# Side-chain swaps in a minibinder for a DUF3783 protein

The target was a DUF3783 domain-containing protein from Selenomonadaceae.

Target sequence: MAKKAERVLLYQFPSKHLPAAEEALRTLGIRVELLPADAWREKIGYLLGLKGYRPAVPTDGVHFDFPHEVMLLENIKGKRLAKVLAALADAGVPRISYKSSVTPYNTLWTLRYLCEHMAHEHGAAAAAQADE

Starting binder: DEEIDRDALRIMSRQIIGLIKFIEILIEQGGNPDFEIIRENVRELMEIIEDYREIREKLMRELQ

Folding the sequences together gives this model.
């Protein structure tokens, strides 16, 4: 029985590292896609091509300032996550701090909202460590 | 690698939480939920939890 296709989506990823990432993940049978600069406007479900999602209305002059690389992992679960991360590291791709799997729950979020959510979690974790 | 295993555990924690929230939504959709979809998501959740335990045990052994 055919399984759902595995896919990694990269946002604000340096183009110089893309060939290494593509080759490492191609060997695992995983597609790699670069998201455009304005992808932050779109719902994750739209970026994935899921039915029922509409593109966001363009907004002139609006800017999203999130100076970090982001990786989304679609249909990559459990132990396979570690294998994917190891393959990228072995290929010389620098660690991406902002990583999230796609879940049925977060497909309704915009990429911006996901990024802000992850940033909030990173800040909360740092604050919790500082309270010791 | 310990850093990779820690990252994988972090991502799996989010997968687990996201699946639990999605299952909760499926149940709350009203009086006759699609139990086949719920069962599929519960199976996936159980698989991820087992993988989480496996990697966590590996990491704990490596930290001795």
């Amino acid at each position: 029985m055919a399984k759902k296709a595995e896919r990694v989506l990269l946002y604000q990823f340096p183009s110089k590292h893309l060939p290494a990432a593509e080759e490492a993940l191609r060997t695992l049978g995983i597609r790699v896609e670069l998201l455009p600069a304005d992808a932050w406007r779109e719902k994750i479900g739209y970026l994935l091509g899921l039915k029922g999602y509409r593109p966001a209305v363009p907004t002139d002059g609006v800017h999203f300032d999130f100076p970090h690389e982001v990786m989304l992992l679609e249909n990559i679960k459990g132990k396979r996550l570690a294998k994917v991360l190891a393959a990228l590291a072995d290929a010389g791709v620098p660690r991406i701090s902002y990583k999230s799997s796609v879940t049925p729950y977060n497909t309704l979020w915009t990429l911006r909202y996901l990024c802000e959510h992850m940033a909030h979690e990173h800040g909360a974790a740092a604050a919790a460590q500082a309270d010791e | 690698d310990e850093e990779i295993d820690r990252d994988a555990l972090r991502i799996m924690s989010r997968q687990i939480i996201g699946l639990i929230k999605f299952i909760e939504i499926l149940i709350e959709q009203g009086g006759n939920p699609d139990f086949e979809i719920i069962r599929e998501n519960v199976r996936e959740l159980m698989e991820i939890i087992e993988d989480y335990r496996e990697i966590r045990e590996k990491l704990m052994r490596e930290l001795q």

All structures and binding outcomes described here were inferred by computation, not measured.

## Candidate 1: I11→F

The starting binder served as the first template, the best design so far against which a candidate was judged. Its I11, on the first helix, lay against target L81 and K99. The swap I11→F was strongly disfavored by the calculation.

The ring kept those neighbors and also reached target L73, S100 and S101, but binder E3 lost target R95 and binder I4 lost target A82. The extra bulk may have levered the start of the helix away.

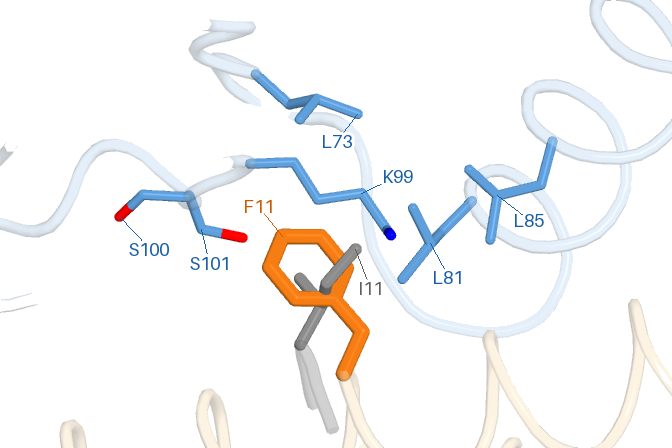
I11→F beside target L73, L81 and K99, with the old side chain gray, the new one orange and target residues blue. Each close-up shows one of several predicted models, with close polar atoms joined by dashes; the text counts only contacts that most of the models share.

## Candidate 2: A8→S, E44→H, I48→K

Binder A8 touched target A82, while E44 and I48, on the second helix, met target K77, E44 through a salt bridge. The calculation heavily disfavored A8→S, E44→H and I48→K together.

No reliable binding arrangement emerged. Removing an acid and adding a lysine beside target K77 could have caused repulsion, though no swap was isolated.

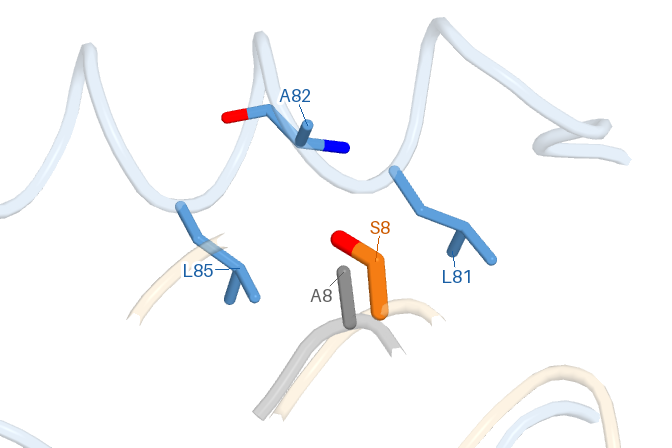
A8→S near target L81, A82 and L85.

## Candidate 3: E44→D

E44→D shortened the binder acid that rested against target K77 and paired with its charge. The calculation had no clear preference, and the template stayed. Aspartate lost the packing but kept the salt bridge, suggesting that the extra length added little.

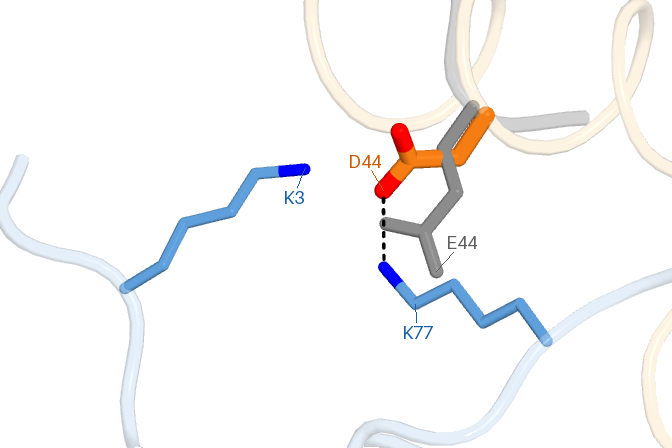
E44→D with target K3 and K77.

## Candidate 4: I4→M

Near the start of the first helix, binder I4 nestled among target A82, L85 and A86. I4→M was disfavored by a wide margin.

Methionine touched target A86 and A89 instead, and binder I55 lost target K79. Both side chains are hydrophobic, so shape probably mattered: branched isoleucine seemed to fit this patch better than a long, flexible chain.

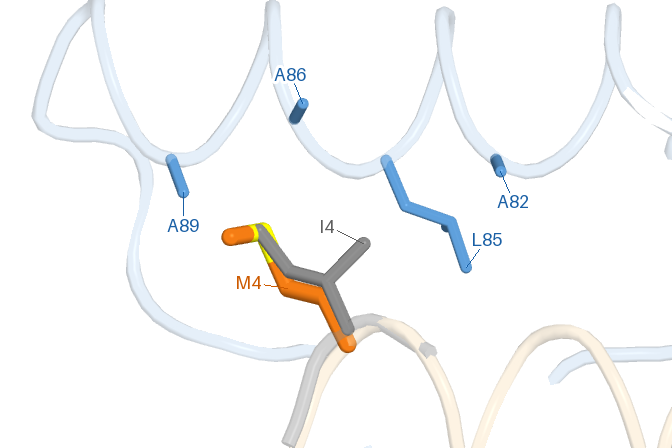
I4→M against target A82, L85, A86 and A89.

## Candidate 5: M12→L, K21→P, I55→A

Binder M12, K21 and I55 touched target G78, Y105 and K79, respectively. Combining M12→L, K21→P and I55→A was strongly disfavored.

The binder could not be placed with confidence. Proline is the natural suspect, since it lacks the backbone hydrogen needed for bonding in mid-helix, but the other swaps may have contributed.

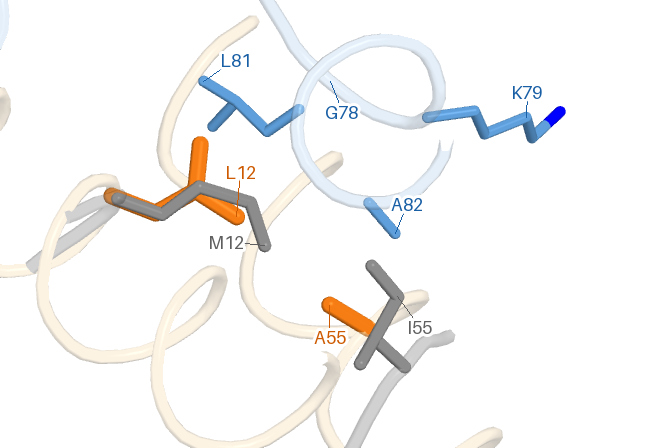
M12→L and I55→A around target G78, K79, L81 and A82.

## Candidate 6: I11→K, E44→Q, E54→V

I11→K put a charge where the binder met target L81 and K99, while E44→Q and E54→V removed acids paired with target K77 and K79. The calculation sharply disfavored the set.

It yielded no dependable complex. Each swap made the binder more positive, which probably suited this lysine-rich surface poorly.

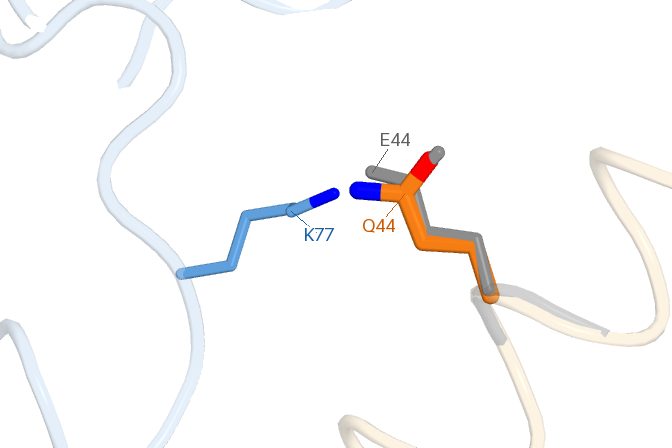
E44→Q near target K77, with the candidate overlaid on the template's pose.

## Candidate 7: R10→F, M12→E, R14→I

Binder R10 sat near the like charge of target R95, M12 touched target G78, and R14 formed a salt bridge with target E121. With R10→F, M12→E and R14→I, the candidate came out about level and was not kept.

F10 only grazed target K99 and E121, E12 met target L81, and I14 met target S100. Binder D51 lost its hold on target K79. Relief of repulsion may have offset such losses.

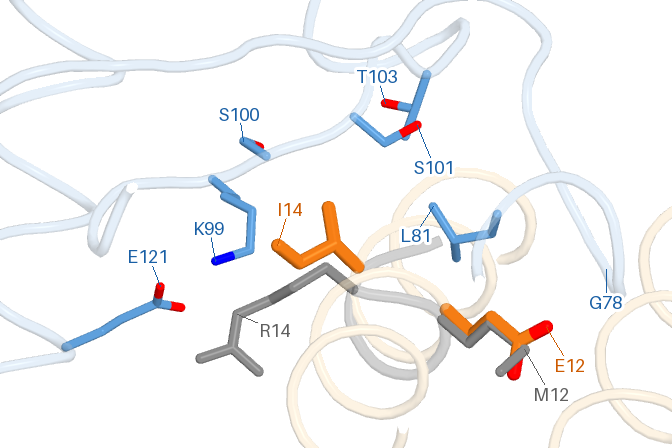
R14→I and M12→E among target G78, L81, S100 and E121.

## Candidate 8: Q15→K

Midway along the first helix, binder Q15 hydrogen-bonded to the backbone of target I76 and touched target S101. Q15→K was favored by the calculation, and this candidate became the template.

Lysine gave up the hydrogen bond and lay along target S101 and T103. Binder M12 gained target L81, binder R14 gained target M118, and binder E47 took over target K77 from E44 and I48. The benefit may have come from the long side chain's packing and this wider resettling.

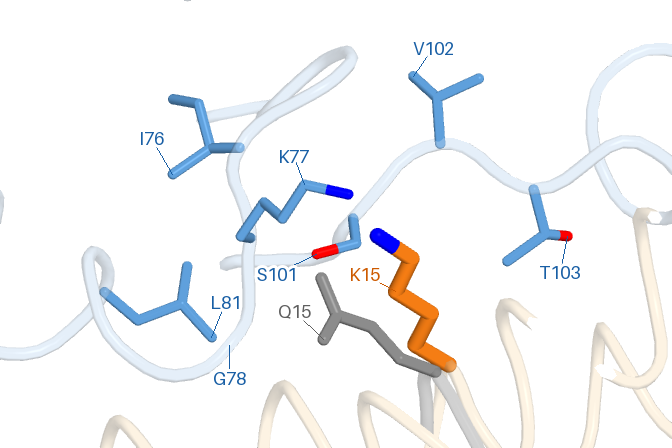
Q15→K near target I76, S101 and T103.

## Candidate 9: M12→N, K21→W, I25→F

Binder M12 now touched target G78 and L81, while K21 and I25 leaned on target Y105. The trio M12→N, K21→W and I25→F was heavily disfavored.

Its position on the target was uncertain. Large rings may have crowded target Y105, or asparagine may have served poorly beside target L81.

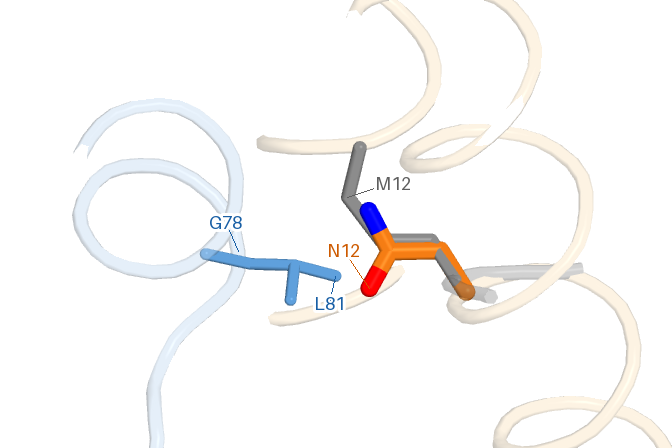
M12→N beside target G78 and L81.

## Candidate 10: E3→Q, M12→R, I25→V

Binder E3 paired with target R95, M12 lay on target G78 and L81, and I25 met target Y105. The calculation strongly disfavored E3→Q, M12→R and I25→V in combination.

There were no trustworthy contacts to read. An arginine near target K77 and K79 is one plausible cause, and reduced reach toward target Y105 is another.

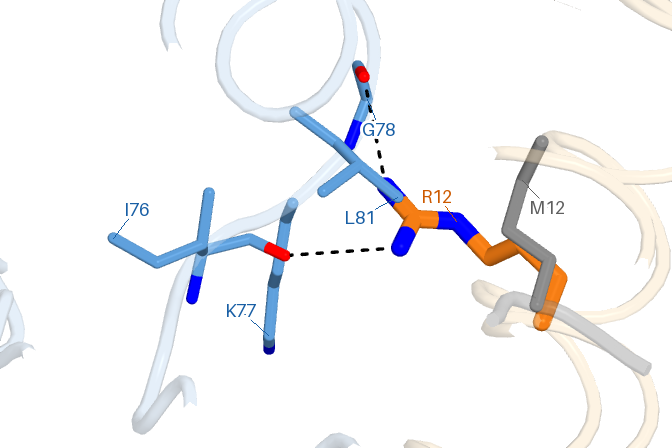
M12→R with target I76, K77, G78 and L81.

## Candidate 11: E3→K, R14→M, E47→K

E3→K, R14→M and E47→K replaced the binder's salt-bridge partners for target R95, E121 and K77, respectively. The result was disfavored.

Neither new lysine held a lasting contact, and M14 retained only target M118. Turning acids into bases opposite positive target residues was a likely cost, though the swaps' shares could not be separated.

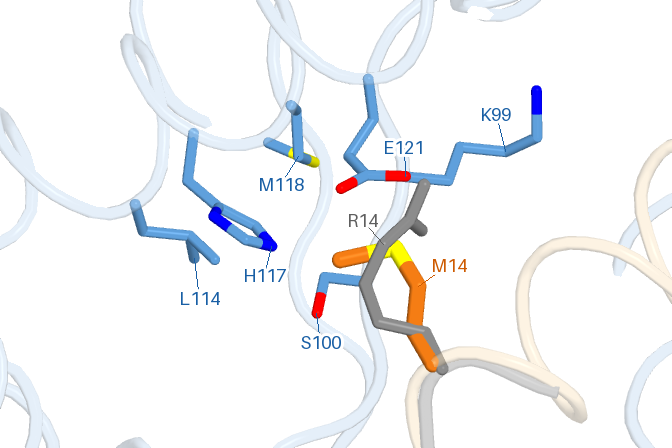
R14→M near target K99, M118 and E121.

## Candidate 12: Q29→A

Binder Q29 sat in a loop with no lasting target contact. Q29→A was neither favored nor disfavored, and was left behind. Alanine also stayed clear of the target, which probably explains the indifference.

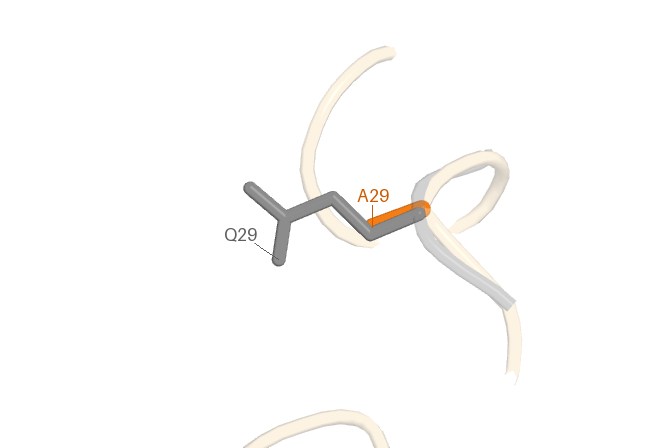
Q29→A, with no target residue near enough to show.

## Candidate 13: N41→L, E47→L, D51→R

On the second helix, binder N41 brushed target P104, E47 paired with target K77, and D51 hydrogen-bonded to the backbone of target G78 and K79. Together, N41→L, E47→L and D51→R were sharply disfavored.

No convincing complex was found. Aspartate suits the exposed backbone NH groups where a helix begins, as one does at target G78. Arginine cannot accept those bonds with its side chain, and losing the acids probably also weakened the predicted attraction to the target's lysines.

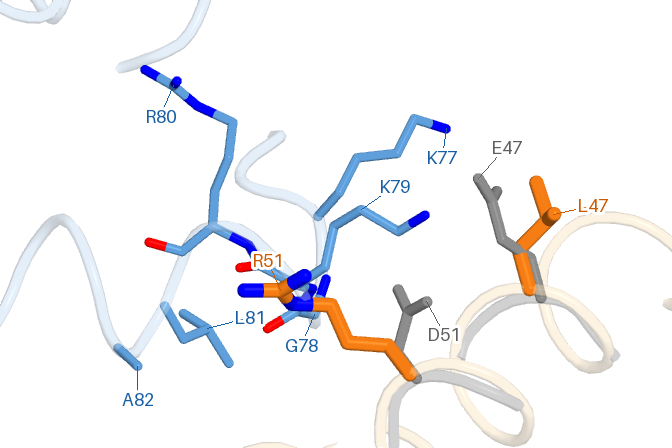
D51→R and E47→L near target K77, G78 and K79, with the candidate superimposed on the template's pose.

## Candidate 14: M12→Q

M12→Q put a polar side chain of similar length where binder methionine touched target G78 and L81. The calculation disfavored it.

Glutamine kept only target L81, and binder D51 lost its hydrogen bond to the backbone of target K79. Methionine may have helped seat the binder closely over the target's glycine.

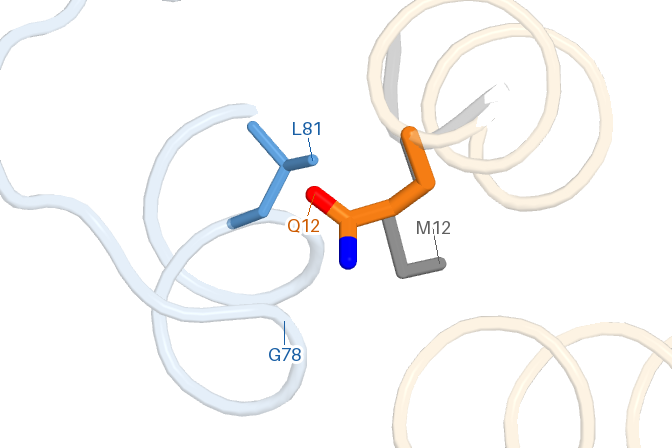
M12→Q next to target G78 and L81.

## Candidate 15: K21→N, I25→M, I55→A

Binder K21 and I25 rested on target Y105, while I55 no longer had a steady partner. The combination of K21→N, I25→M and I55→A was favored, and all three joined K15 in the template.

N21 and M25 kept target Y105, M25 also reached target L108, and A55 stayed out of contact. Binder F22 gained target Y105, although M12 lost target L81. Fuller packing around the tyrosine is a reasonable explanation, but the credit belongs to the set.

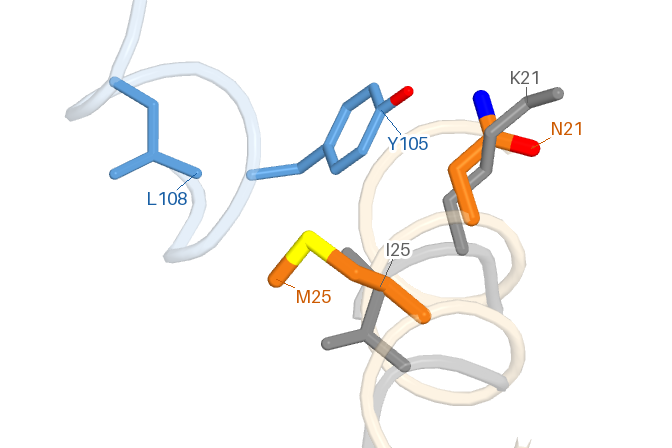
I25→M and K21→N beside target Y105 and L108.

## Candidate 16: E3→Q

Binder E3 lay against target R95 and formed a salt bridge with it. E3→Q left the calculation essentially unmoved, so the template stood. Glutamine preserved the packing without the charge, suggesting that this bridge was dispensable and that candidate 10 suffered mainly from its other swaps.

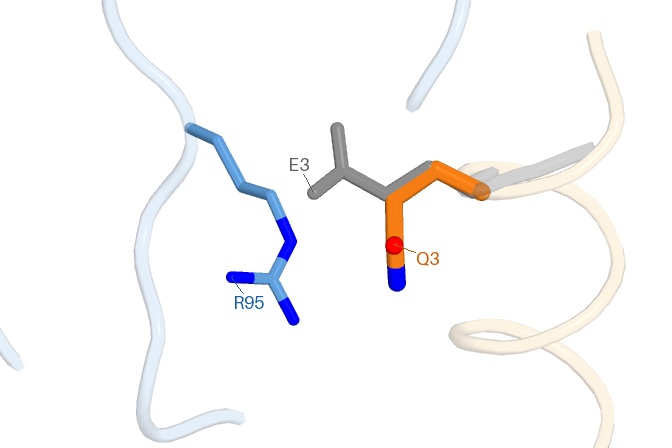
E3→Q alongside target R95.

## Candidate 17: A8→V

A8→V enlarged a small binder residue facing target L81 and A82. It roughly tied with the template and was not adopted. Valine kept the same neighbors, and binder M12 regained target L81. There was apparently room for a little more bulk but no reward for it.

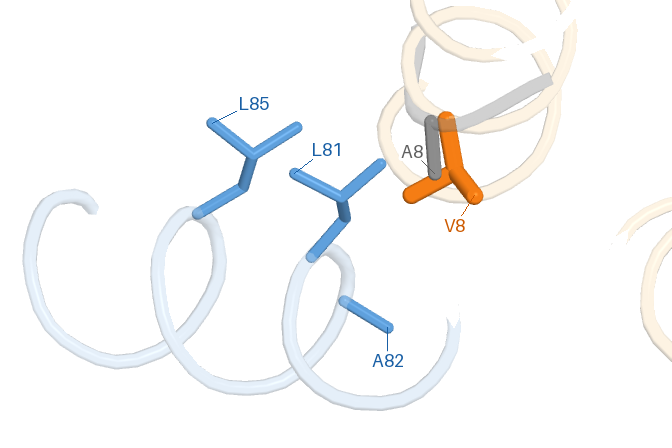
A8→V facing target L81, A82 and L85.

## Candidate 18: D34→N

D34→N neutralized a binder loop residue with no steady partner on the target. The calculation favored neither version, and D34 stayed. Asparagine made no lasting contact either, so the site was probably too remote to matter.

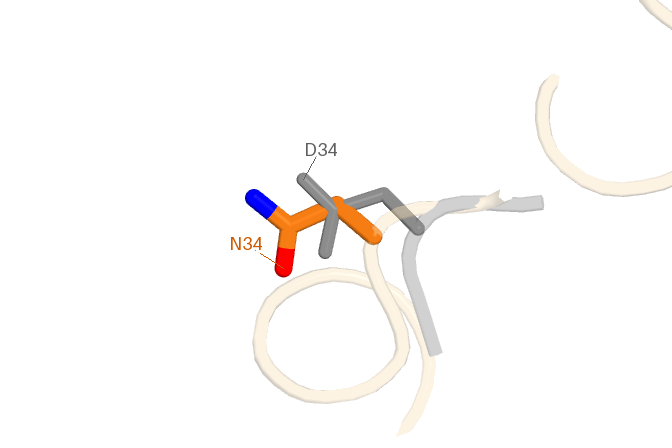
D34→N, with no target residue within drawing range.

## Candidate 19: R14→D

Binder R14 hydrogen-bonded to the backbone of target K99, touched target M118 and paired with target E121. The charge reversal R14→D made no appreciable difference, and the template was retained.

Aspartate lost all of these interactions, so the contacts do not explain the tie. A residue can look well connected in a model and still be replaceable.

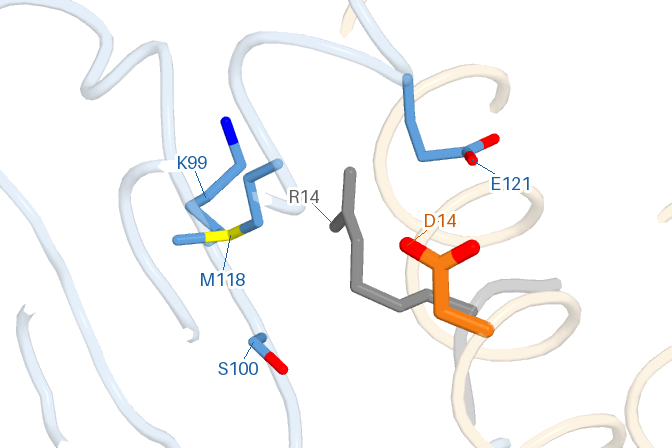
R14→D among target K99, S100, M118 and E121.

## The final design

Candidate 15 was the best overall, carrying Q15→K, K21→N, I25→M and I55→A. The calculation strongly favored it over the starting binder and predicted its interface with confidence.

Final binder: DEEIDRDALRIMSRKIIGLINFIEMLIEQGGNPDFEIIRENVRELMEIIEDYREAREKLMRELQ

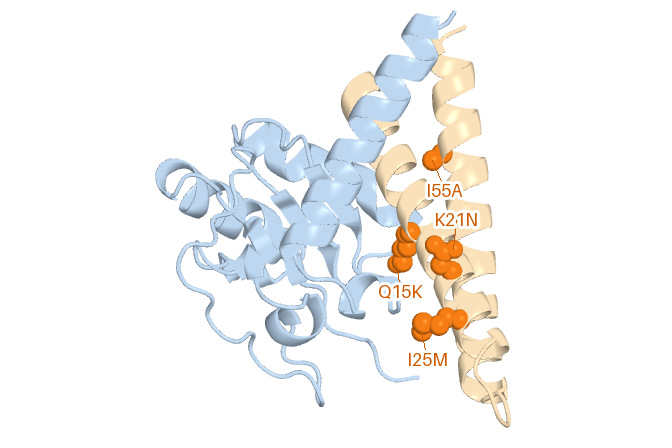
The final complex, with the target pale blue, the binder pale orange and side chains that differ from the start as orange spheres.

## What this target wants from a binder

The predictions favored closely fitted hydrophobic side chains along the binder's first helix: I4 against target A82, L85 and A86, I11 against target L81 and K99, and M12 over target G78. They preferred lysine to glutamine at binder position 15, beside target S101 and T103. The best design also gathered N21, F22 and M25 around target Y105, with M25 extending to target L108.

On the second helix, the predictions appeared to favor acids, with E47 facing target K77 and D51 at the backbone of target K79, although this evidence came from combined swaps. Binder positions 3, 8, 14, 29, 34 and 44 each tolerated the single swap tried there.

The predictions argued against methionine at binder position 4, phenylalanine at 11 and glutamine at 12. Less directly, they warned against proline within a helix and against added positive charge facing target K77 and K79.